Interviewer: The antibody covers a patch of strands, loops and short helical stretches on YigI, a medium/long-chain acyl-CoA thioesterase.

The target's sequence is: MSDGSYLRSQPDEKYLIRDETGTQTLIGYVVDVSDGVHGRCYLDVGPQHTNRHNVLHGGVATCMLDNACGCTGSLTVDPSGRAPFLTVSMTTHFIAPGRPGRVWATGTVKGGGRSILYIDAVLEHEDGTVIATSTGVFKRVPQEKLT

The starting design is: VH: QVQLPESGPRLVKPSETLSLTCSVSGEPSEYNIRYATWIRQHPGKGLEWIGNIFGGGITNYSPSLKTRLTISIDTSKNQFYLRLNSATAADTAVYYCAREGNEPGSSRYTDYYSFVWGQGTTVTVSS VL: DIVMTQSPLSLPVTPGEPASISCRSSQSSPLGLGFDDLDWYLQKPGQSPQLLIYLESILASGVPDRFSGSGSGTYFTLKISRVEAEDVGVYYCMQEQPGSETFGQGTKVEIK

Co-folded model of the target and the binder:
């Protein structure tokens, strides 16, 4: 049983990353590095995020999980949460419908080394209801290799 | 300025535990060790990886040492530790610690492959 | 088990001449993202190892540009375009795989 108390805290603005990328600006999720180990992001789900059935779009859910994993990987390098990681592979299992309101994705390192990491993530409503889970492989790269 | 002095007993009796501490000194303490590794070098030989720790306590150990080895970190003290149980003369070596991890907010800490080695400490296992 | 094999193991050099060291891995670096987790270290006499090159080709901060690295997959090369006296020591390649780090046996570079 997860303890949902950490999901209900108001994020401290100094630990939030907003508008870093075009995808983040377009979708509207916010990255939270305050934990220092588990990267997480939240999204206030509204009509722009739902499918024709008023349920969180599976692609948006996957984007949230991917960013939580990337942030988690970055936190193994430094506390800013900004070290570059690329997704190598990711598998998502959709468990329950995502509904309007705030959702949180949280990553956990499961293994690996300094440059290749196995990271799982969970997407939840604020009441702890699981929407989706993921497993994935992520690779750290220096900035100069990304150009 | 970041420094990685290794400390611990230089002479260890057979069957006892080899224990070393690697301390990070310098600026600033809010930015803790994120990845650390232990390497040893037997007299006249090359470098041998022992094990590492990263990601909030995830460890990997060399298979040949795994059953005797514990690596841990205390981020509040900026220290990481090596324990090698049941020491033998074959464990006599120079022991190095090394870290990778960057200070936030500068181009230096965004150099994710900056690797700082300690000066090494010689550990002798004999009666 | 990963084995890293360096060649040559001993390399006598004359200052001003080029030098080349190779490193062969028994196993390629995982995941085909166009870069490899191979490092080169120099241990000068009486000193701790120092990083020269990471990700097969990127020079570490402060390393002179006479050093270069190349290669991919299982075969990697360190080159010194013009050897200087301060370049003597033992050169090690190291490959990181998930859960392990593996060093080559070392190449001793010395002035003849």

What does that surface offer?

Designer: Hydrophobic strand residues such as Val88 and Ile116, a glycine-rich loop, and the positive side chains of Arg114, Lys139, Arg140 and Lys145. All structures and outcomes here come from computation, not experiment. Numbering is sequential along each chain. Antibody residues are marked heavy or light, and the rest are the target's.

Interviewer: The first step combines heavy Tyr31Ser and heavy Tyr112Lys. Is predicted binding preserved?

Designer: Yes, essentially, and the start remains the working design. Heavy position 31 has no lasting contact either way. In CDR-H3, heavy Tyr112 lies against Val77, Ala83 and Arg140, whereas lysine forms a salt bridge with Glu144. The charge pair may offset the lost packing.

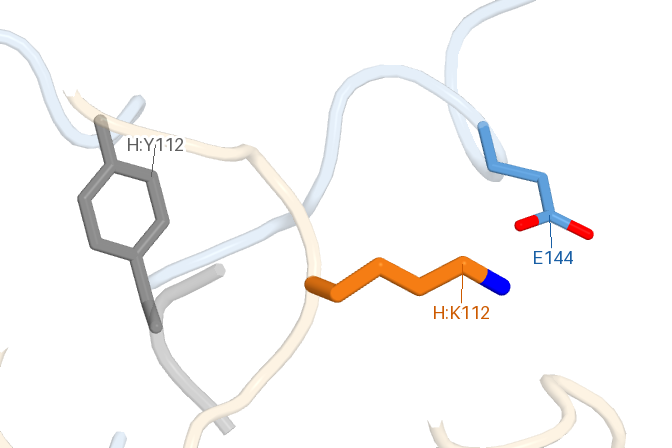
Heavy Tyr112Lys near Glu144, with the old binder overlaid on the new pose, the old side chain gray, the new one orange and target residues blue. The close-ups each come from a single predicted structure, whose polar contacts are dashed; the discussion ignores those that don't recur across predictions.

Interviewer: Do heavy Gly101Ile and light Leu31Trp make the modelled binder less effective?

Designer: No, it's about equally effective, and neither is kept. Heavy position 101 stays out of contact. In CDR-L1, tryptophan retains light Leu31's contacts with Val88 and Ile116 and adds Tyr118 and Val137, but covering more surface brings the pair no clear gain.

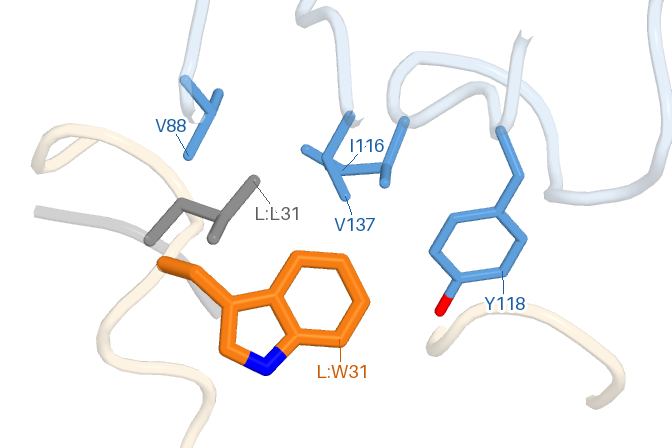
Light Leu31Trp with Val88, Ile116, Tyr118 and Val137.

Interviewer: With light Leu33Val and light Pro98Asp, is binding predicted to be tighter?

Designer: No, about as tight, so the working design stays. The shorter valine keeps Val88, loses Leu86, and hydrogen-bonds to Lys139 through its backbone. The aspartate, in CDR-L3, gives up proline's contact with Ile116 but hydrogen-bonds to Tyr118. These trades seem to cancel.

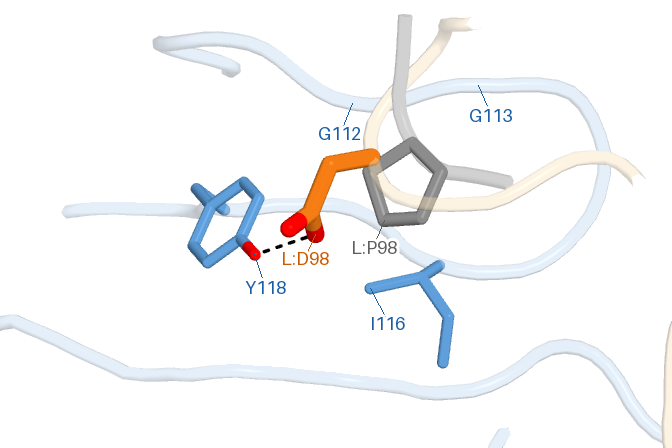
Light Pro98Asp with Gly112, Gly113, Ile116 and Tyr118.

Interviewer: How does the variant with heavy Tyr35Phe and light Leu31Tyr fare in the predictions?

Designer: Far better, and it becomes the working design. Without the hydroxyl, heavy Phe35 in CDR-H1 touches Gly113 as well as Arg114. Light Tyr31 keeps Val88 and Ile116 and adds Val137, a hydrophobic patch that plausibly suits a flat ring. Light Glu96 also gains hydrogen bonds to Ser115. Neither mutation can take the credit alone.

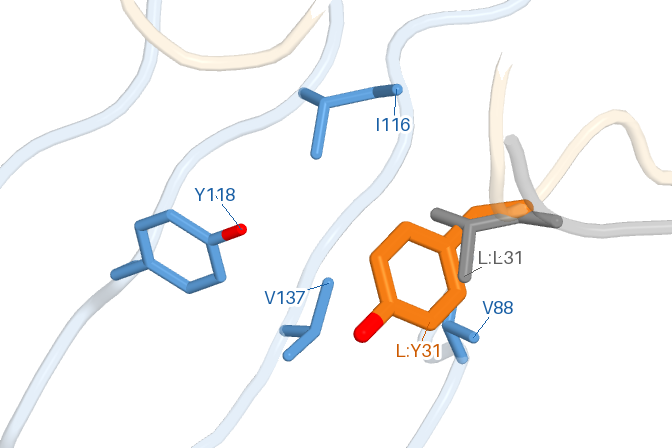
Light Leu31Tyr with Val88, Ile116, Tyr118 and Val137.

Interviewer: Where do light Tyr31Trp and light Gly99Thr stand relative to that working design?

Designer: Behind it in predicted binding, so both are dropped. Tryptophan adds Tyr118 to tyrosine's contacts, while threonine, like the glycine before it, only grazes the target. Light Glu96 loses a hydrogen bond to Ser115, so the extra bulk may disturb nearby interactions.

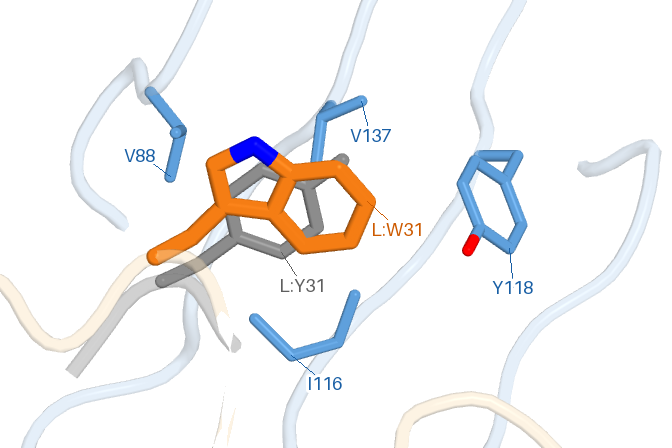
Light Tyr31Trp with Val88, Ile116, Tyr118 and Val137.

Interviewer: Are heavy Tyr109Arg and light Asp37Tyr likely to make the binder stickier?

Designer: No, it's predicted to be less sticky, and we keep neither. Heavy Tyr109 in CDR-H3 rests against Arg82; arginine brings a like charge and hardly makes contact. In CDR-L1, tyrosine lies along Ser115, Lys139 and Arg140 and hydrogen-bonds to Arg140's backbone, but forfeits light Asp37's salt bridge with Lys139 and hydrogen bond to Ser115. Either mutation could be responsible.

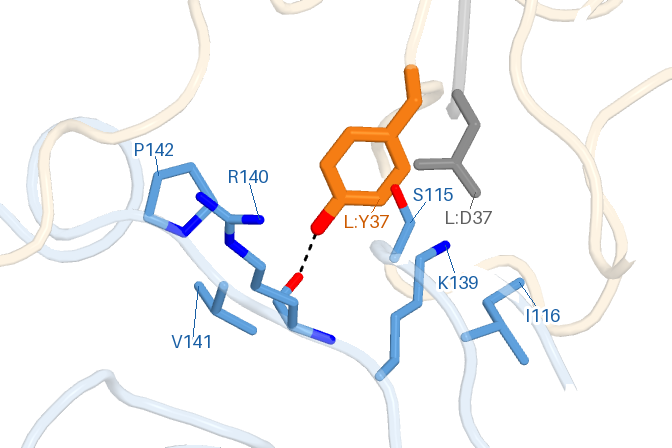
Light Asp37Tyr with Ser115, Ile116 and Lys139 through Pro142.

Interviewer: Does modelled binding hold up with heavy Arg34Asn and heavy Glu100Leu?

Designer: No, it's reduced, and both are discarded. Heavy Arg34 in CDR-H1 hydrogen-bonds to the backbones of Gly36 and Leu75 and runs along Thr76 through Pro79; the shorter asparagine reaches only Thr76. In CDR-H3, leucine touches Val77 and Arg114 but cannot replace heavy Glu100's salt bridge with Arg140. Both reach and charge probably matter.

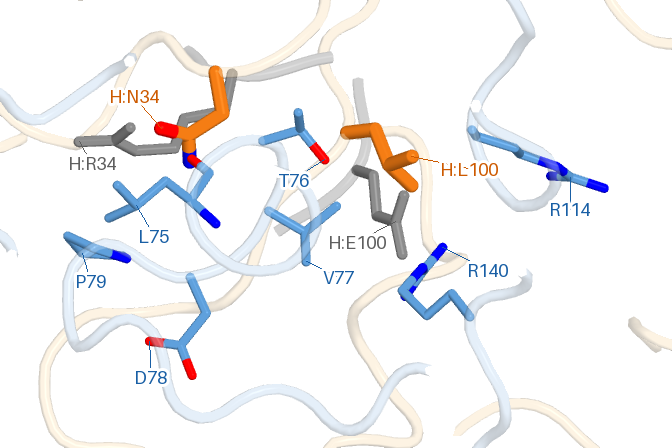
Heavy Arg34Asn and heavy Glu100Leu with Leu75 through Pro79, Arg114 and Arg140.

Interviewer: Are light Pro30Lys and light Asp37Thr expected to make it less effective?

Designer: No, about equally effective, leaving the working design unchanged. Proline only brushes Ile116, whereas the lysine's backbone hydrogen-bonds to Lys139. Threonine exchanges aspartate's bonds to Ser115 and Lys139 for contact with Ile116. That salt bridge therefore looks replaceable, at least in this pairing.

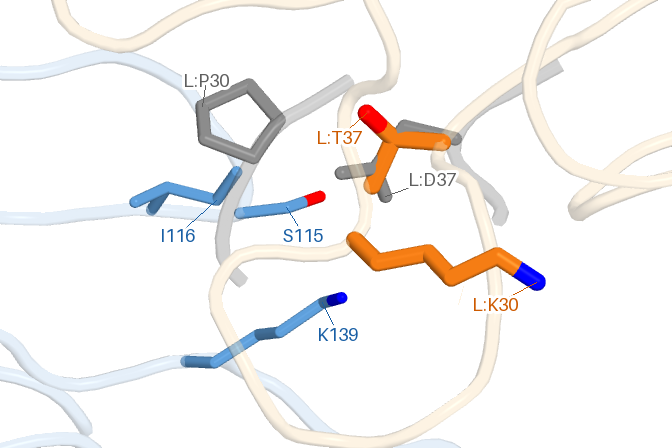
Light Asp37Thr and light Pro30Lys with Ser115, Ile116 and Lys139.

Interviewer: Does the variant with light Tyr31Glu and light Asp37Glu bind more tightly in the model?

Designer: No, less tightly, so it's set aside. Light Glu31 abandons Val88, Ile116 and Val137 and just skims Lys139; a charged group is presumably a poor match for that greasy patch. Light Glu37 still hydrogen-bonds to Ser115 but loses the Lys139 salt bridge despite keeping its charge.

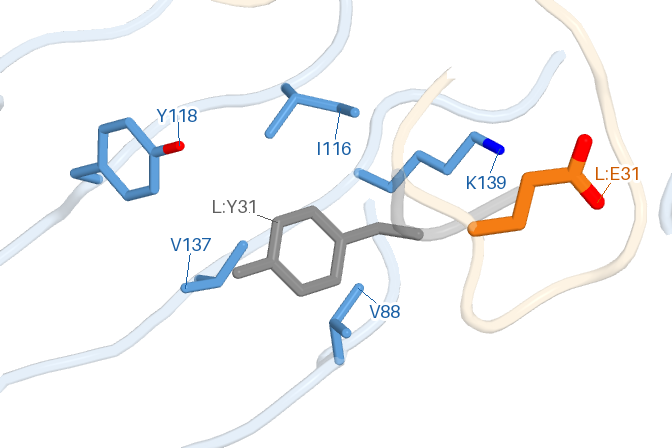
Light Tyr31Glu with Val88, Ile116, Tyr118, Val137 and Lys139.

Interviewer: Briefly, how are heavy Phe54Asp and light Leu33Gln predicted to fare?

Designer: Far worse, and neither carries forward. Heavy Phe54 in CDR-H2 sits against Thr76, Val109, Gly112, Gly113 and Leu117, and aspartate holds none of them. Glycines leave backbone exposed for a ring to lie on. Glutamine likewise gives up leucine's packing with Leu86, Val88 and Lys139. Losing hydrophobic contact in both chains is the likely cause.

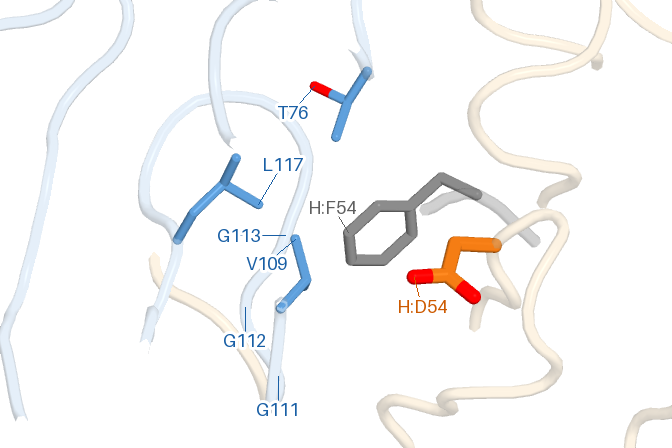
Heavy Phe54Asp with Thr76, Val109, Gly111, Gly112, Gly113 and Leu117.

Interviewer: Where does predicted binding stand with heavy Phe35Tyr and light Ile58Thr?

Designer: Behind the working design, which stays. Restoring the hydroxyl at heavy position 35 keeps Arg114 but loses Gly113. In CDR-L2, light Ile58 leans on Pro142, Glu144 and Lys145, while the smaller, more polar threonine scarcely reaches that segment. Both losses may contribute.

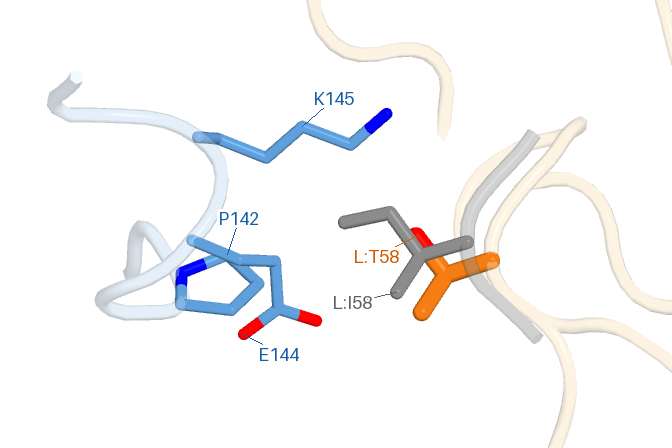
Light Ile58Thr with Pro142, Glu144 and Lys145.

Interviewer: Should light Tyr31Trp together with light Pro98Phe make it stickier?

Designer: No, the prediction is less sticky, so both go. Tryptophan again adds Tyr118, while phenylalanine keeps proline's contact with Tyr118 but loses Ile116. Across the interface, heavy Arg34 loses its hydrogen bonds to Gly36 and Leu75 and comes near the like-charged Arg140. The larger rings may shift the fit.

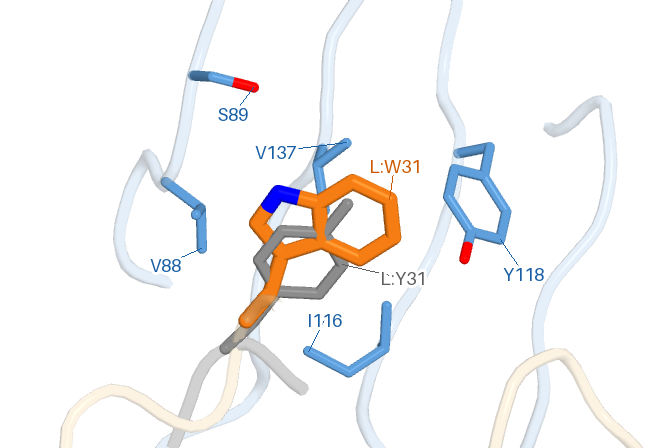
Light Tyr31Trp with Val88, Ser89, Ile116, Tyr118 and Val137.

Interviewer: Is predicted binding preserved with heavy Tyr113Ile and light Phe35Leu?

Designer: No, it falls, and the pair is dropped. Heavy Tyr113 in CDR-H3 contacts Arg140 and Pro142, but isoleucine finds no stable partner. In CDR-L1, leucine keeps light Phe35's backbone hydrogen bond to Lys139 and its contacts with Val141 and Lys145, yet misses Pro142. Uncovering that proline from both sides may be the cost.

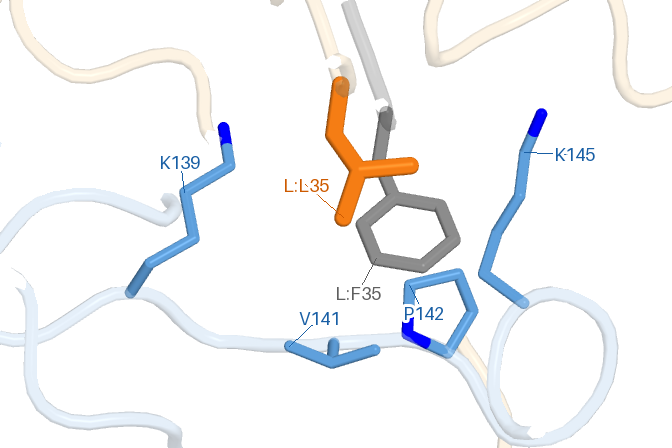
Light Phe35Leu with Lys139, Val141, Pro142 and Lys145.

Interviewer: Do light Pro30Tyr and light Tyr54Arg render the modelled binder less effective?

Designer: Yes, less effective, so neither stays. Light Tyr30 gains a backbone hydrogen bond to Lys139, and light Arg54, in the framework, turns a glancing contact with Glu144 into a salt bridge. But light Tyr31 loses Val88 and Val137, and light Ile58 loses Pro142. That lost packing seems to outweigh the new bonds.

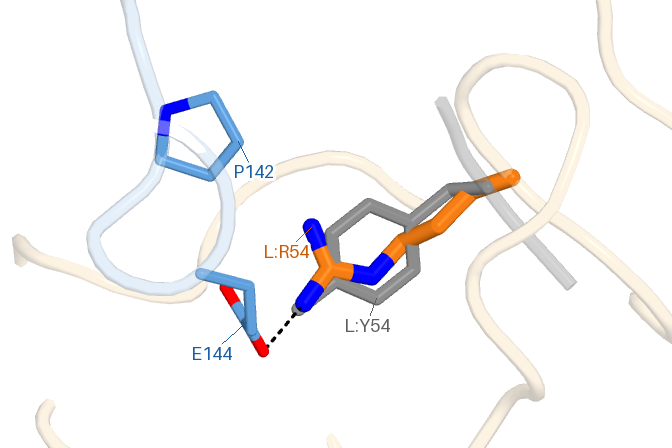
Light Tyr54Arg with Pro142 and Glu144.

Interviewer: With heavy Gly56Ser and light Gly32Ser, is binding expected to be tighter?

Designer: Yes, tighter, and this becomes the working design. Before and after, heavy position 56 in CDR-H2 only grazes Val37, and light position 32 in CDR-L1 only grazes Lys139. The contacts don't explain the gain. Serine is less flexible than glycine and might steady the loops, but that's conjecture.

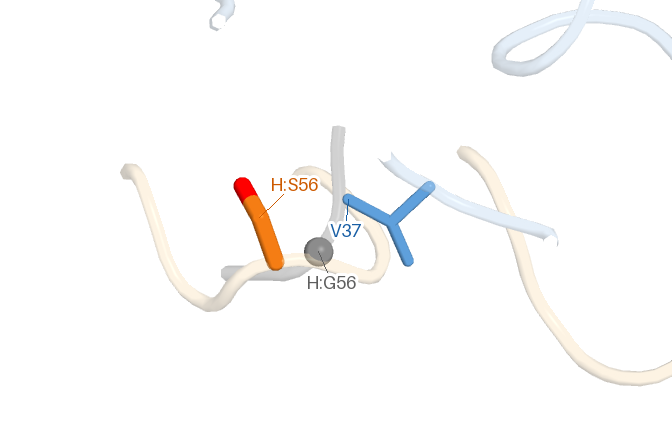
Heavy Gly56Ser with Val37.

Interviewer: How do heavy Tyr113Asp and light Leu55Phe fare against that design?

Designer: They're predicted to fare better, and both are kept. Aspartate gives up tyrosine's contacts with Arg114 and Arg140, staying only marginally near Arg114, though neighbouring heavy Thr110 and heavy Tyr112 gain backbone hydrogen bonds to Arg140 and Arg114 respectively. In CDR-L2, light Leu55 touches just Pro142, whereas phenylalanine covers Val141, Pro142 and Lys145 and hydrogen-bonds to Lys145 through its backbone. The wider coverage and new bonds could both help.

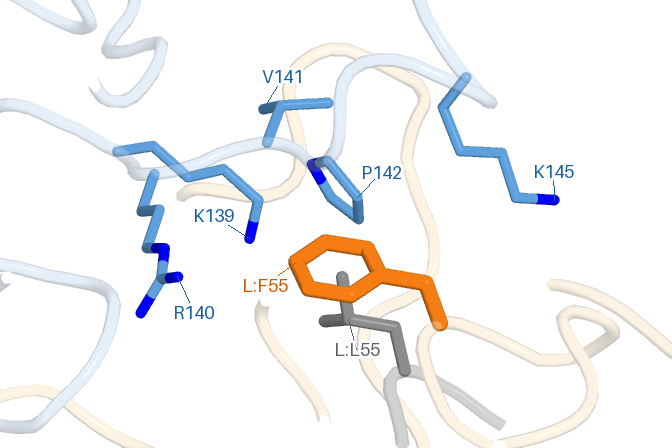
Light Leu55Phe with Lys139 through Pro142 and Lys145.

Interviewer: Which design comes out best overall?

Designer: That one, with a confidently modelled interface and predicted binding far better than the start's. It carries heavy Tyr35Phe, heavy Gly56Ser, heavy Tyr113Asp, light Leu31Tyr, light Gly32Ser and light Leu55Phe.

Its sequence is: VH: QVQLPESGPRLVKPSETLSLTCSVSGEPSEYNIRFATWIRQHPGKGLEWIGNIFGSGITNYSPSLKTRLTISIDTSKNQFYLRLNSATAADTAVYYCAREGNEPGSSRYTDYDSFVWGQGTTVTVSS VL: DIVMTQSPLSLPVTPGEPASISCRSSQSSPYSLGFDDLDWYLQKPGQSPQLLIYFESILASGVPDRFSGSGSGTYFTLKISRVEAEDVGVYYCMQEQPGSETFGQGTKVEIK

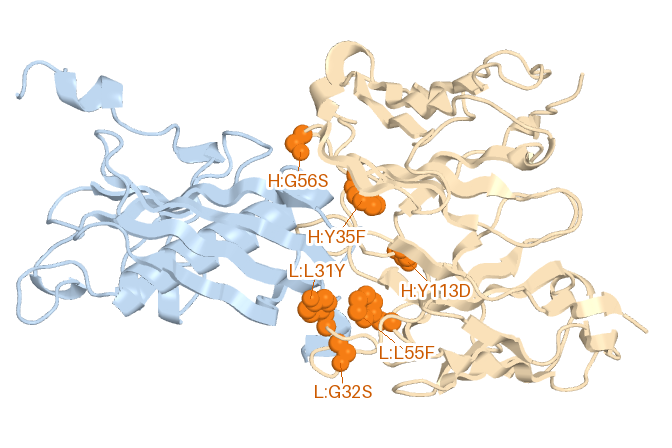
The whole final complex, with the target pale blue, the binder pale orange and side chains that differ from the start as orange spheres.

Interviewer: So what does this target want from a binder?

Designer: The mutations come in pairs, so single-position lessons are inferences. The predictions favor rings and hydrophobic side chains over three areas: heavy Phe54 and heavy Phe35 on the loop around Gly113; light Tyr31 and light Leu33 around Val88; and light Phe35, light Phe55 and light Ile58 along Val141 through Lys145.

Around those, they favor heavy Arg34's long reach to target backbone, and acids facing positive residues, such as heavy Glu100 at Arg114 and Arg140 and light Glu56 at Lys145. Light Glu96 supplies hydrogen bonds around Ser115, and the serines at heavy 56 and light 32 are favored together for unclear reasons.

They disfavor charged or polar replacements for the main hydrophobic contacts, enlarging light Tyr31 to tryptophan, and gaining a salt bridge at the expense of packing around Val88 and Pro142.